The target is a hydrogenase maturation protease from Synechococcaceae.

Target sequence (residues unprefixed below): MTAVVIGFGNRLRRDDGAGQRLAEWLARRRRPGLVVRACHQLTPELVALLPAASRVLFIDASLALARPQLQPLLATPPSAAEPFSHALTPQQLLALAEQLLGAKPAAWQLLIPAHHLQLGEGLSPATAAACRAAWPLLRHWLKGDA

Starting antibody Fv (heavy chain H:, light chain L:, each numbered sequentially): VH: QVQLTESGPGLVAPSQSLSITCTVSGFSLTSYEVHWVRQPPGKGLEWLVVILPDGDEYYNSALKSRLSISKDNSKSQVFLKMNSLQTDDTAMYYCARDGTLTYWGQGTTLTVSS VL: DIELTQSPATLSVTPGDSVSLSCRASQSVVVTLHWYQQKSHESPRLLIKYIKLLDSGIPSRFSGSGSGTDFTLSINSVETEDFGMYFCQQSHGNIGTFGGGTKLEIK

This is the structural model for those sequences.
Amino acid sequence: MTAVVIGFGNRLRRDDGAGQRLAEWLARRRRPGLVVRACHQLTPELVALLPAASRVLFIDASLALARPQLQPLLATPPSAAEPFSHALTPQQLLALAEQLLGAKPAAWQLLIPAHHLQLGEGLSPATAAACRAAWPLLRHWLKGDA
Amino acid sequence: QVQLTESGPGLVAPSQSLSITCTVSGFSLTSYEVHWVRQPPGKGLEWLVVILPDGDEYYNSALKSRLSISKDNSKSQVFLKMNSLQTDDTAMYYCARDGTLTYWGQGTTLTVSS
Amino acid sequence: DIELTQSPATLSVTPGDSVSLSCRASQSVVVTLHWYQQKSHESPRLLIKYIKLLDSGIPSRFSGSGSGTDFTLSINSVETEDFGMYFCQQSHGNIGTFGGGTKLEIK
């Protein structure tokens, strides 16, 4: 059984890099049975990770939050007027994986409060604190394996 | 309704530069990428370049030294420039939208001839 | 860049025949392999995206299959409107590449 964690966002836009930061931190732990990816954006190629996965977690930054949140996630198929692009939402990636590969991992997102999205590297102090506060939620998700 | 329309000079002399425009409607250039693809008479399709919503550009490596792409989001226009034209650059030039090239323009013909 | 090789270059068939068109990639394209139809004097039309997903409005006699480097477009019971050119295209890593095309013509 394999769990997958995908942290994503634009590291050149300050707090929008929070998902990648947490994913990189997790990857350094080298946990057995866990595949971790940190990427700028979600691309269609990432569907290849999902058939072997029982569970997937997307880590993303969000402007509308006071604290980190861990939430279930469902696929959202694209409409005919809005076909898939090269940059996908987690819900679109899940829909593509289901349609193309029959993959239906149990999916979750971990949302990190973002405060500053201007050009620049590095997290604001508030978002860095939010990443640390998110770690117990991440550990809880990792233990939820069946 | 999504629409793309190419316009260009039609006839250009060798060694000169091409500038062609893709005018789009029914979507925002901040939401979808636009590609340029060409087709020489009686031949296959050749992908040239893409410009992404955030402005990142990716080029056909064989043509990269002669191509550039830009856009004006407020005018809904994408611009292709190609330098040092030769007769084998004679082709139909298309613009197309999104990662699966779902929507295509009708194309504009470029003839490179002395 | 990834190269795509389509075969055969020309396929002559009678309406009602079933056919398969091959596209081979020089490197794995994972899932980003698409198929287009082009009839005389028309722009290309997307048929199949991501190896096997039919685009909206495409008849079910078209299907796609394959993985990694080897891909197939199949037409079950060719109709007269199906004659024309067929191209595969990949977009792995945001770099697009077309195959050389297969001409489907009436025998």

Every structure and outcome here is a prediction, and none rests on a binding measurement.

## Candidate 1: CDR-H3 and CDR-L2

H:Gly99 and H:Thr100 graze Phe84, the glycine also brushing Ser85 and His86, while L:Leu53 rests on Gln99 and Leu100. What do the swaps H:Gly99His, H:Thr100Val and L:Leu53Gln do?

The candidate scores far below the starting design, which remains the template. No reliable complex emerges, so contacts cannot explain the result. Polar glutamine may suit Leu100 poorly, but any of the three could be responsible.

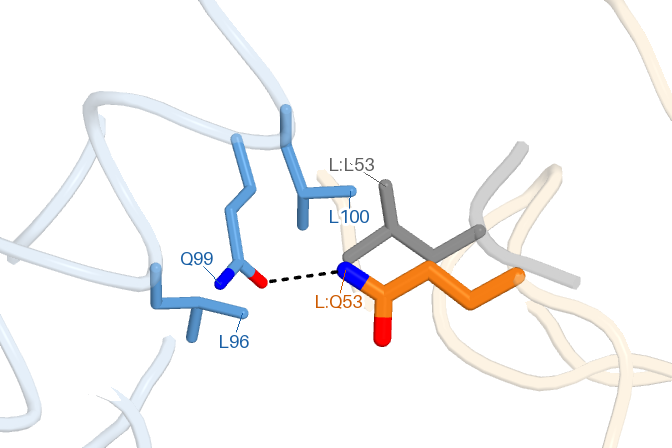
L:Leu53Gln beside Leu96, Gln99 and Leu100, with the old side chain gray, the new one orange and target residues blue. Each close-up shows one of several predicted models, with close polar atoms joined by dashes; some don't hold up in repeat predictions, and the text doesn't count them.

## Candidate 2: Three loops

H:Glu33 hydrogen-bonds to His86, L:Tyr50 lies against Pro44, Phe84, Leu96 and Leu100, and L:Gly93 bonds to Glu45 through its backbone. How do H:Glu33Asp, L:Tyr50Phe and L:Gly93His fare?

The calculation favors them, and they enter the template. L:Phe50 keeps all four neighbors and L:His93 the backbone bond, while the shorter H:Asp33 hardly reaches His86. Shedding a hydroxyl in a hydrophobic patch may help, though no swap is tested alone.

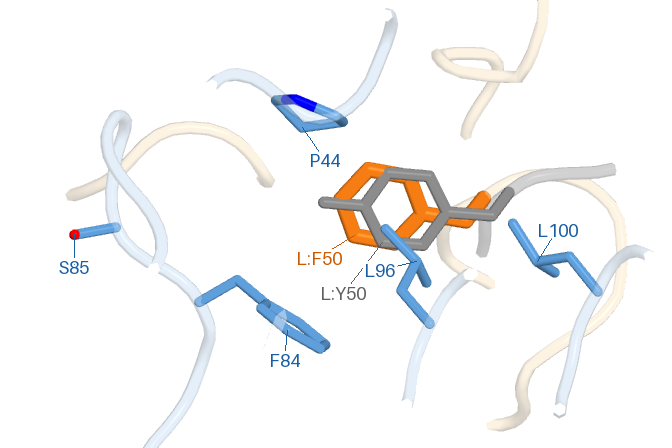
L:Tyr50Phe with Pro44, Phe84, Ser85, Leu96 and Leu100.

## Candidate 3: Heavy position 99

H:Gly99 only skims Phe84 and Ser85. What follows from H:Gly99Tyr alone?

It is predicted to strengthen binding and is carried forward. The ring packs against Pro44, Ser85 and His86, probably filling space that glycine leaves empty. Nearby, H:Tyr32 replaces H:Thr102 against Pro83, and L:Thr32 shifts from Pro44 to Glu45.

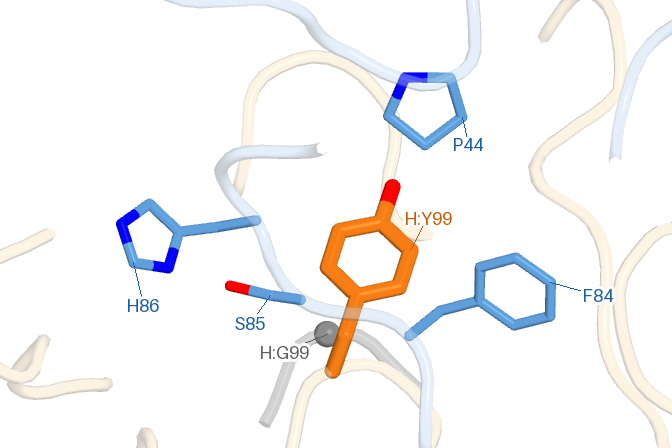
H:Gly99Tyr with Pro44, Phe84, Ser85 and His86.

## Candidate 4: Around Pro44 and Leu100

H:Tyr99 touches Pro44, Ser85 and His86, L:Phe50 covers its hydrophobic patch, L:Leu53 meets Gln99 and Leu100, and L:Ser91 brushes Glu45. What about H:Tyr99Trp, L:Phe50Leu, L:Leu53Ile and L:Ser91Phe?

This is a much poorer predicted binder, and the template stays. H:Trp99 adds Phe84 and a bond to the Ser85 backbone, L:Phe91 reaches His86, and L:Ile53 keeps both partners. However, L:Leu50 loses Pro44 and Phe84. That loss, or crowding by two bulky rings, may outweigh the gains.

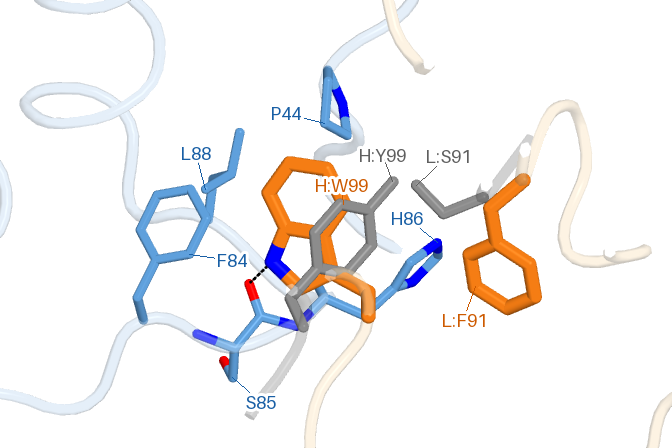
H:Tyr99Trp and L:Ser91Phe with Pro44, Phe84, Ser85, His86 and Leu88.

## Candidate 5: Around His86

H:Leu52 leans on His86, H:Arg97 grazes Pro83, and H:Val50 and H:Asp56 have no lasting target contact. Where do H:Val50Met, H:Leu52Gly, H:Asp56Ser and H:Arg97Gly lead?

The candidate scores above the template and replaces it. H:Met50 packs on His86 and H:Ser56 hydrogen-bonds to it, while the glycines contribute little or no contact. H:Asp33 gains Ser85 packing and a bond to the His86 backbone, and H:Tyr32 gains Phe84. Removing bulk plausibly lets the target loop settle closer, but the credit belongs to the set.

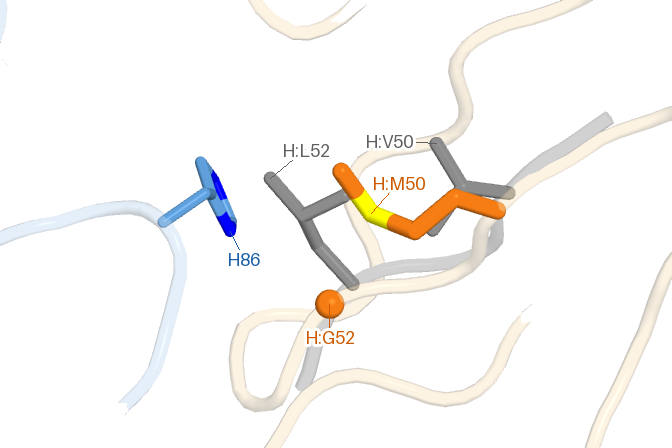
H:Leu52Gly and H:Val50Met beside His86.

## Candidate 6: CDR-H1, CDR-L2 and CDR-L3

H:Asp33 holds Ser85 and His86, L:Phe50 sits in its patch, L:His92 bonds to Glu45, and L:Asn94 touches His86. What comes of H:Asp33Glu, L:Phe50Tyr, L:His92Phe and L:Asn94Gly?

They are strongly disfavored by the calculation and dropped. H:Glu33 still bonds to His86 but loses its backbone and Ser85. L:Tyr50 loses Leu96, L:Phe92 cannot hydrogen-bond to Glu45, and L:Gly94 leaves the interface. The H:Ser56 bond disappears too, so the damage probably has several sources.

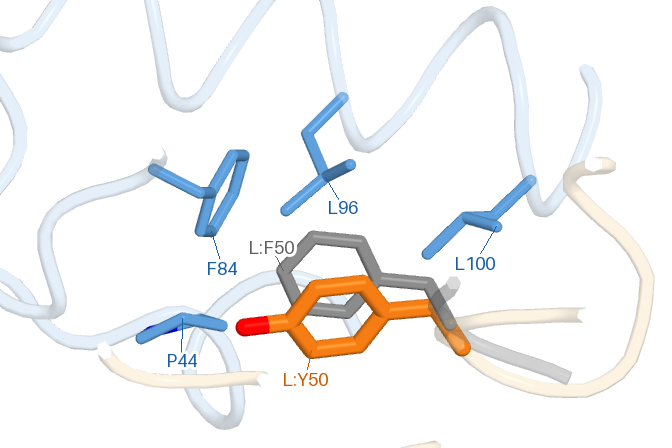
L:Phe50Tyr with Pro44, Phe84, Leu96 and Leu100.

## Candidate 7: Neighbors of His86 and Glu45

H:Tyr58 and L:Asn94 both pack on His86, and L:Val30 on Glu45. How does the design respond to H:Tyr58Arg, L:Val30Thr and L:Asn94Asp?

Predicted binding weakens sharply, so the template is kept. H:Arg58 makes no lasting contact, the other two barely reach their partners, and H:Asp33 loses its bond to the His86 backbone. The enclosure around His86 seems to loosen.

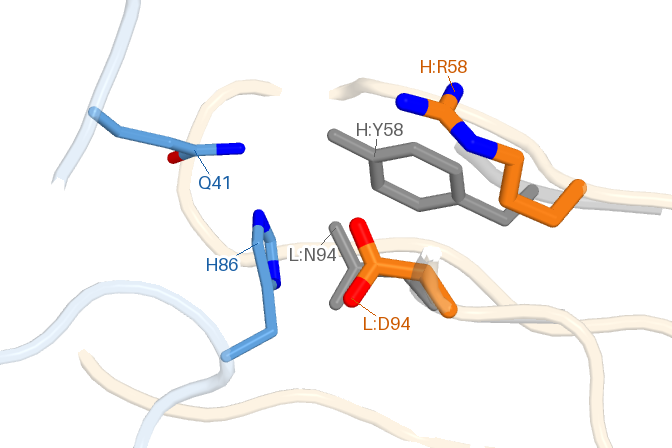
L:Asn94Asp and H:Tyr58Arg with Gln41 and His86.

## Candidate 8: CDR-H1, CDR-H2 and CDR-L2

H:Tyr32 covers Pro83 and Phe84, H:Asp54 skims Gln41 and His86, H:Ser56 bonds to His86, and L:Asp55 has no steady partner. What happens with H:Tyr32Gly, H:Asp54Glu, H:Ser56Glu and L:Asp55Ser?

The candidate scores about level with the template, which stays. H:Gly32 gives up the packing, but H:Phe27 steps in at Pro83, and H:Glu56 bonds to both Gln41 and His86. H:Glu54 and L:Ser55 stay clear of the target. Gains and losses may cancel.

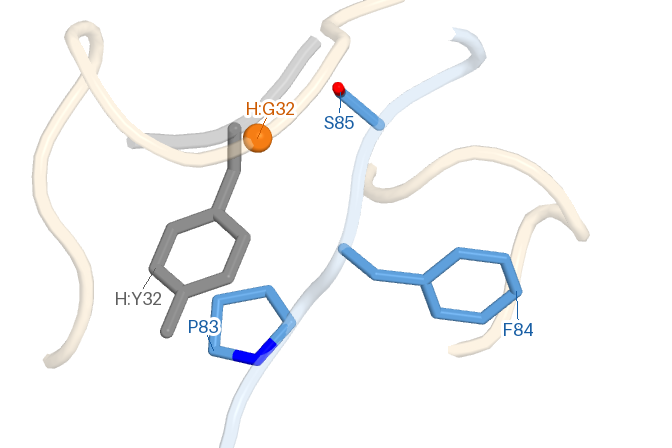
H:Tyr32Gly with Pro83, Phe84 and Ser85.

## Candidate 9: Near Glu45 and at the rim

L:His92 packs on and bonds to Glu45, H:Asp54 grazes Gln41 and His86, and L:Ser56 has no regular contact. What is the effect of H:Asp54Gln, L:Ser56Tyr and L:His92Arg?

The result falls far below the template and is set aside. L:Arg92 touches Glu45 but forms no hydrogen bond, despite its opposite charge. H:Gln54 and L:Tyr56 find no partner, and H:Ser56 loses its His86 bond. The two missing bonds are a likely cost.

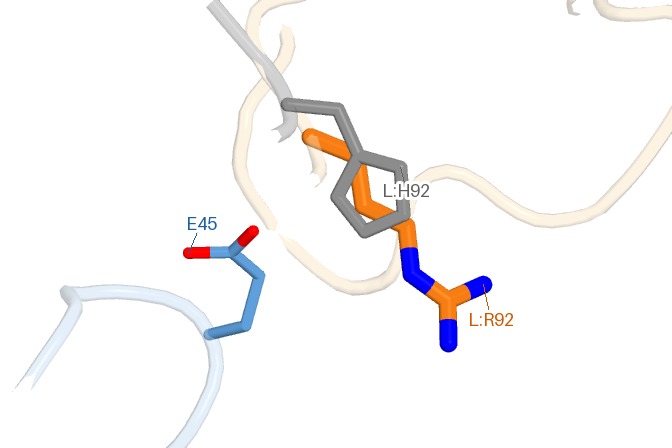
L:His92Arg beside Glu45.

## Candidate 10: Light position 56

L:Ser56 makes no steady contact with the target. Does L:Ser56Leu matter?

The prediction is essentially unchanged, and serine stays. Leucine finds no partner either, presumably because it lies outside the packed interface.

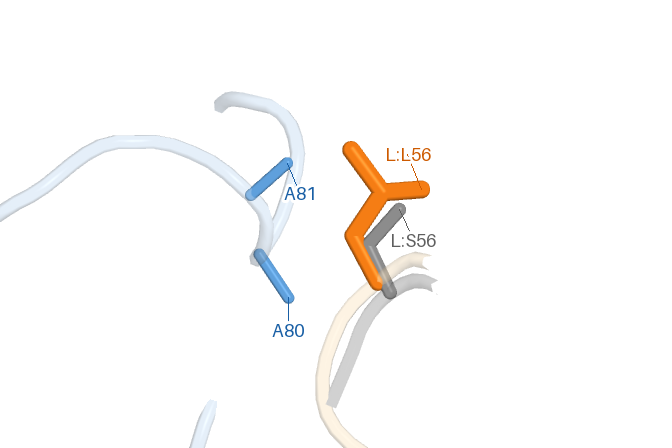
L:Ser56Leu with Ala80 and Ala81.

## Candidate 11: Light position 55

L:Asp55 also lacks a steady partner. What does L:Asp55Leu bring?

The calculation shows no real preference, so the template stands. Leucine just brushes Ala80, probably burying too little surface to matter, and L:Thr32 loses a Pro44 contact that the template has regained.

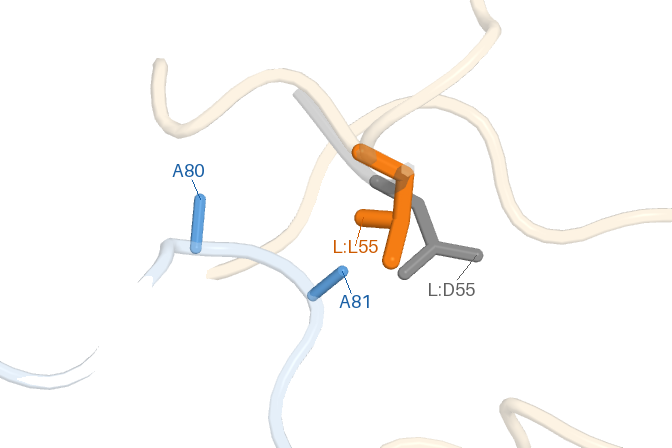
L:Asp55Leu with Ala80 and Ala81.

## Candidate 12: CDR-H2, CDR-L1 and CDR-L2

H:Met50 rests on His86, L:Thr32 on Pro44 and Glu45, and L:Leu54 on no target residue. How do H:Met50Tyr, L:Thr32His and L:Leu54Trp turn out?

The calculation heavily disfavors them, and none is kept. The complex cannot be placed with confidence. All three add bulk, so crowding is possible, but there are no contacts to confirm it.

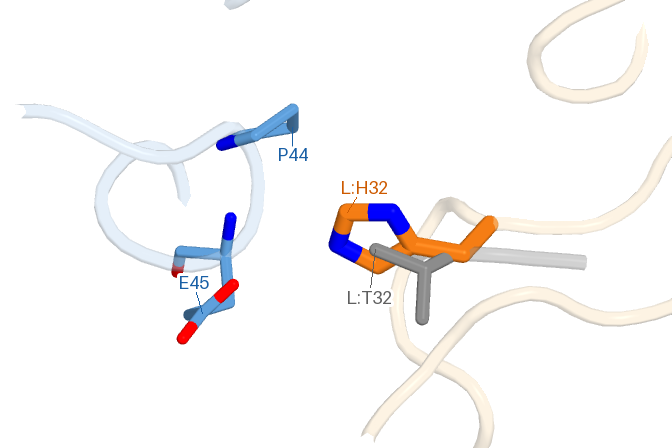
L:Thr32His beside Pro44 and Glu45.

## Candidate 13: A charge at light position 56

L:Ser56 still sits clear of the target. What changes with L:Ser56Asp?

Predicted binding stays about the same, as does the template. Aspartate packs on Ala80, but L:Lys49 loses its bond to that residue's backbone and L:Thr32 loses Pro44. The exchange appears roughly even.

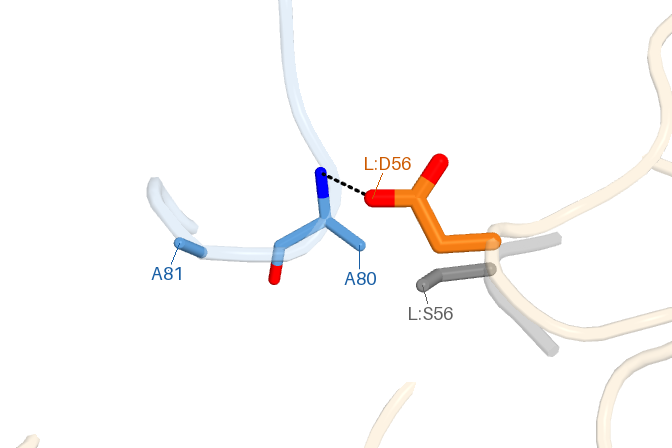
L:Ser56Asp with Ala80 and Ala81.

## Candidate 14: CDR-H2 and CDR-L2

H:Gly52 grazes His86, H:Ser56 bonds to it, and L:Leu53 meets Gln99 and Leu100. What results from H:Gly52Asn, H:Ser56Gly and L:Leu53Val?

This is a poorer predicted binder and is not adopted. H:Asn52 gains a His86 bond, but H:Gly56 forfeits one and H:Met50 loses its packing. L:Val53 no longer reaches Leu100. Asparagine may displace its neighbors, while valine seems too short.

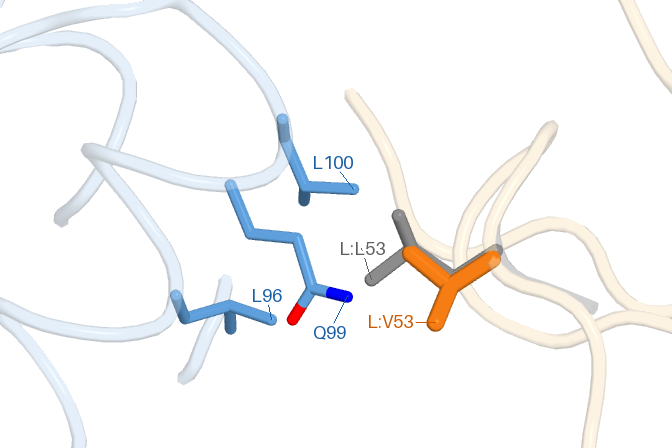
L:Leu53Val with Leu96, Gln99 and Leu100.

## What the predictions favor

The best design is candidate 5, which includes the swaps from candidates 2 and 3. It scores far above the start, with a confidently modelled interface.

Final sequence: VH: QVQLTESGPGLVAPSQSLSITCTVSGFSLTSYDVHWVRQPPGKGLEWLVMIGPDGSEYYNSALKSRLSISKDNSKSQVFLKMNSLQTDDTAMYYCAGDYTLTYWGQGTTLTVSS VL: DIELTQSPATLSVTPGDSVSLSCRASQSVVVTLHWYQQKSHESPRLLIKFIKLLDSGIPSRFSGSGSGTDFTLSINSVETEDFGMYFCQQSHHNIGTFGGGTKLEIK

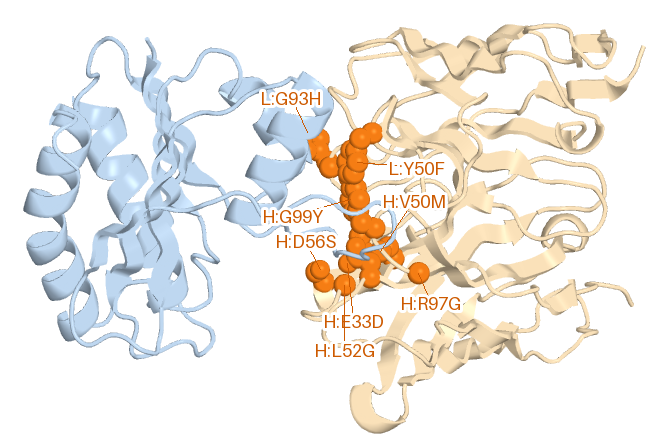
The whole final complex, with the target pale blue, the binder pale orange and side chains that differ from the start as orange spheres.

Along the target's Pro83–His86 loop, the predictions favor an aromatic H:Tyr99, the only gain traced to a single swap. Around His86 they favor hydrogen bonds from H:Asp33 and H:Ser56, packing from H:Met50, H:Tyr58 and L:Asn94, and room left by H:Gly52.

The hydrophobic surface of Pro44, Val47, Phe84, Leu96 and Leu100 appears to want nonpolar partners: L:Phe50, L:Val31 and L:Leu53, with L:Lys52 bonding to the Leu100 backbone. Glu45 is best served by hydrogen bonds from L:His92 and the backbone of L:93.

The swaps tried at L:55 and L:56 offer no predicted gain. The calculations argue against stripping contacts from His86, replacing L:His92, shrinking L:Phe50 or L:Leu53, and adding several bulky side chains at once, though each warning comes from swaps made in groups.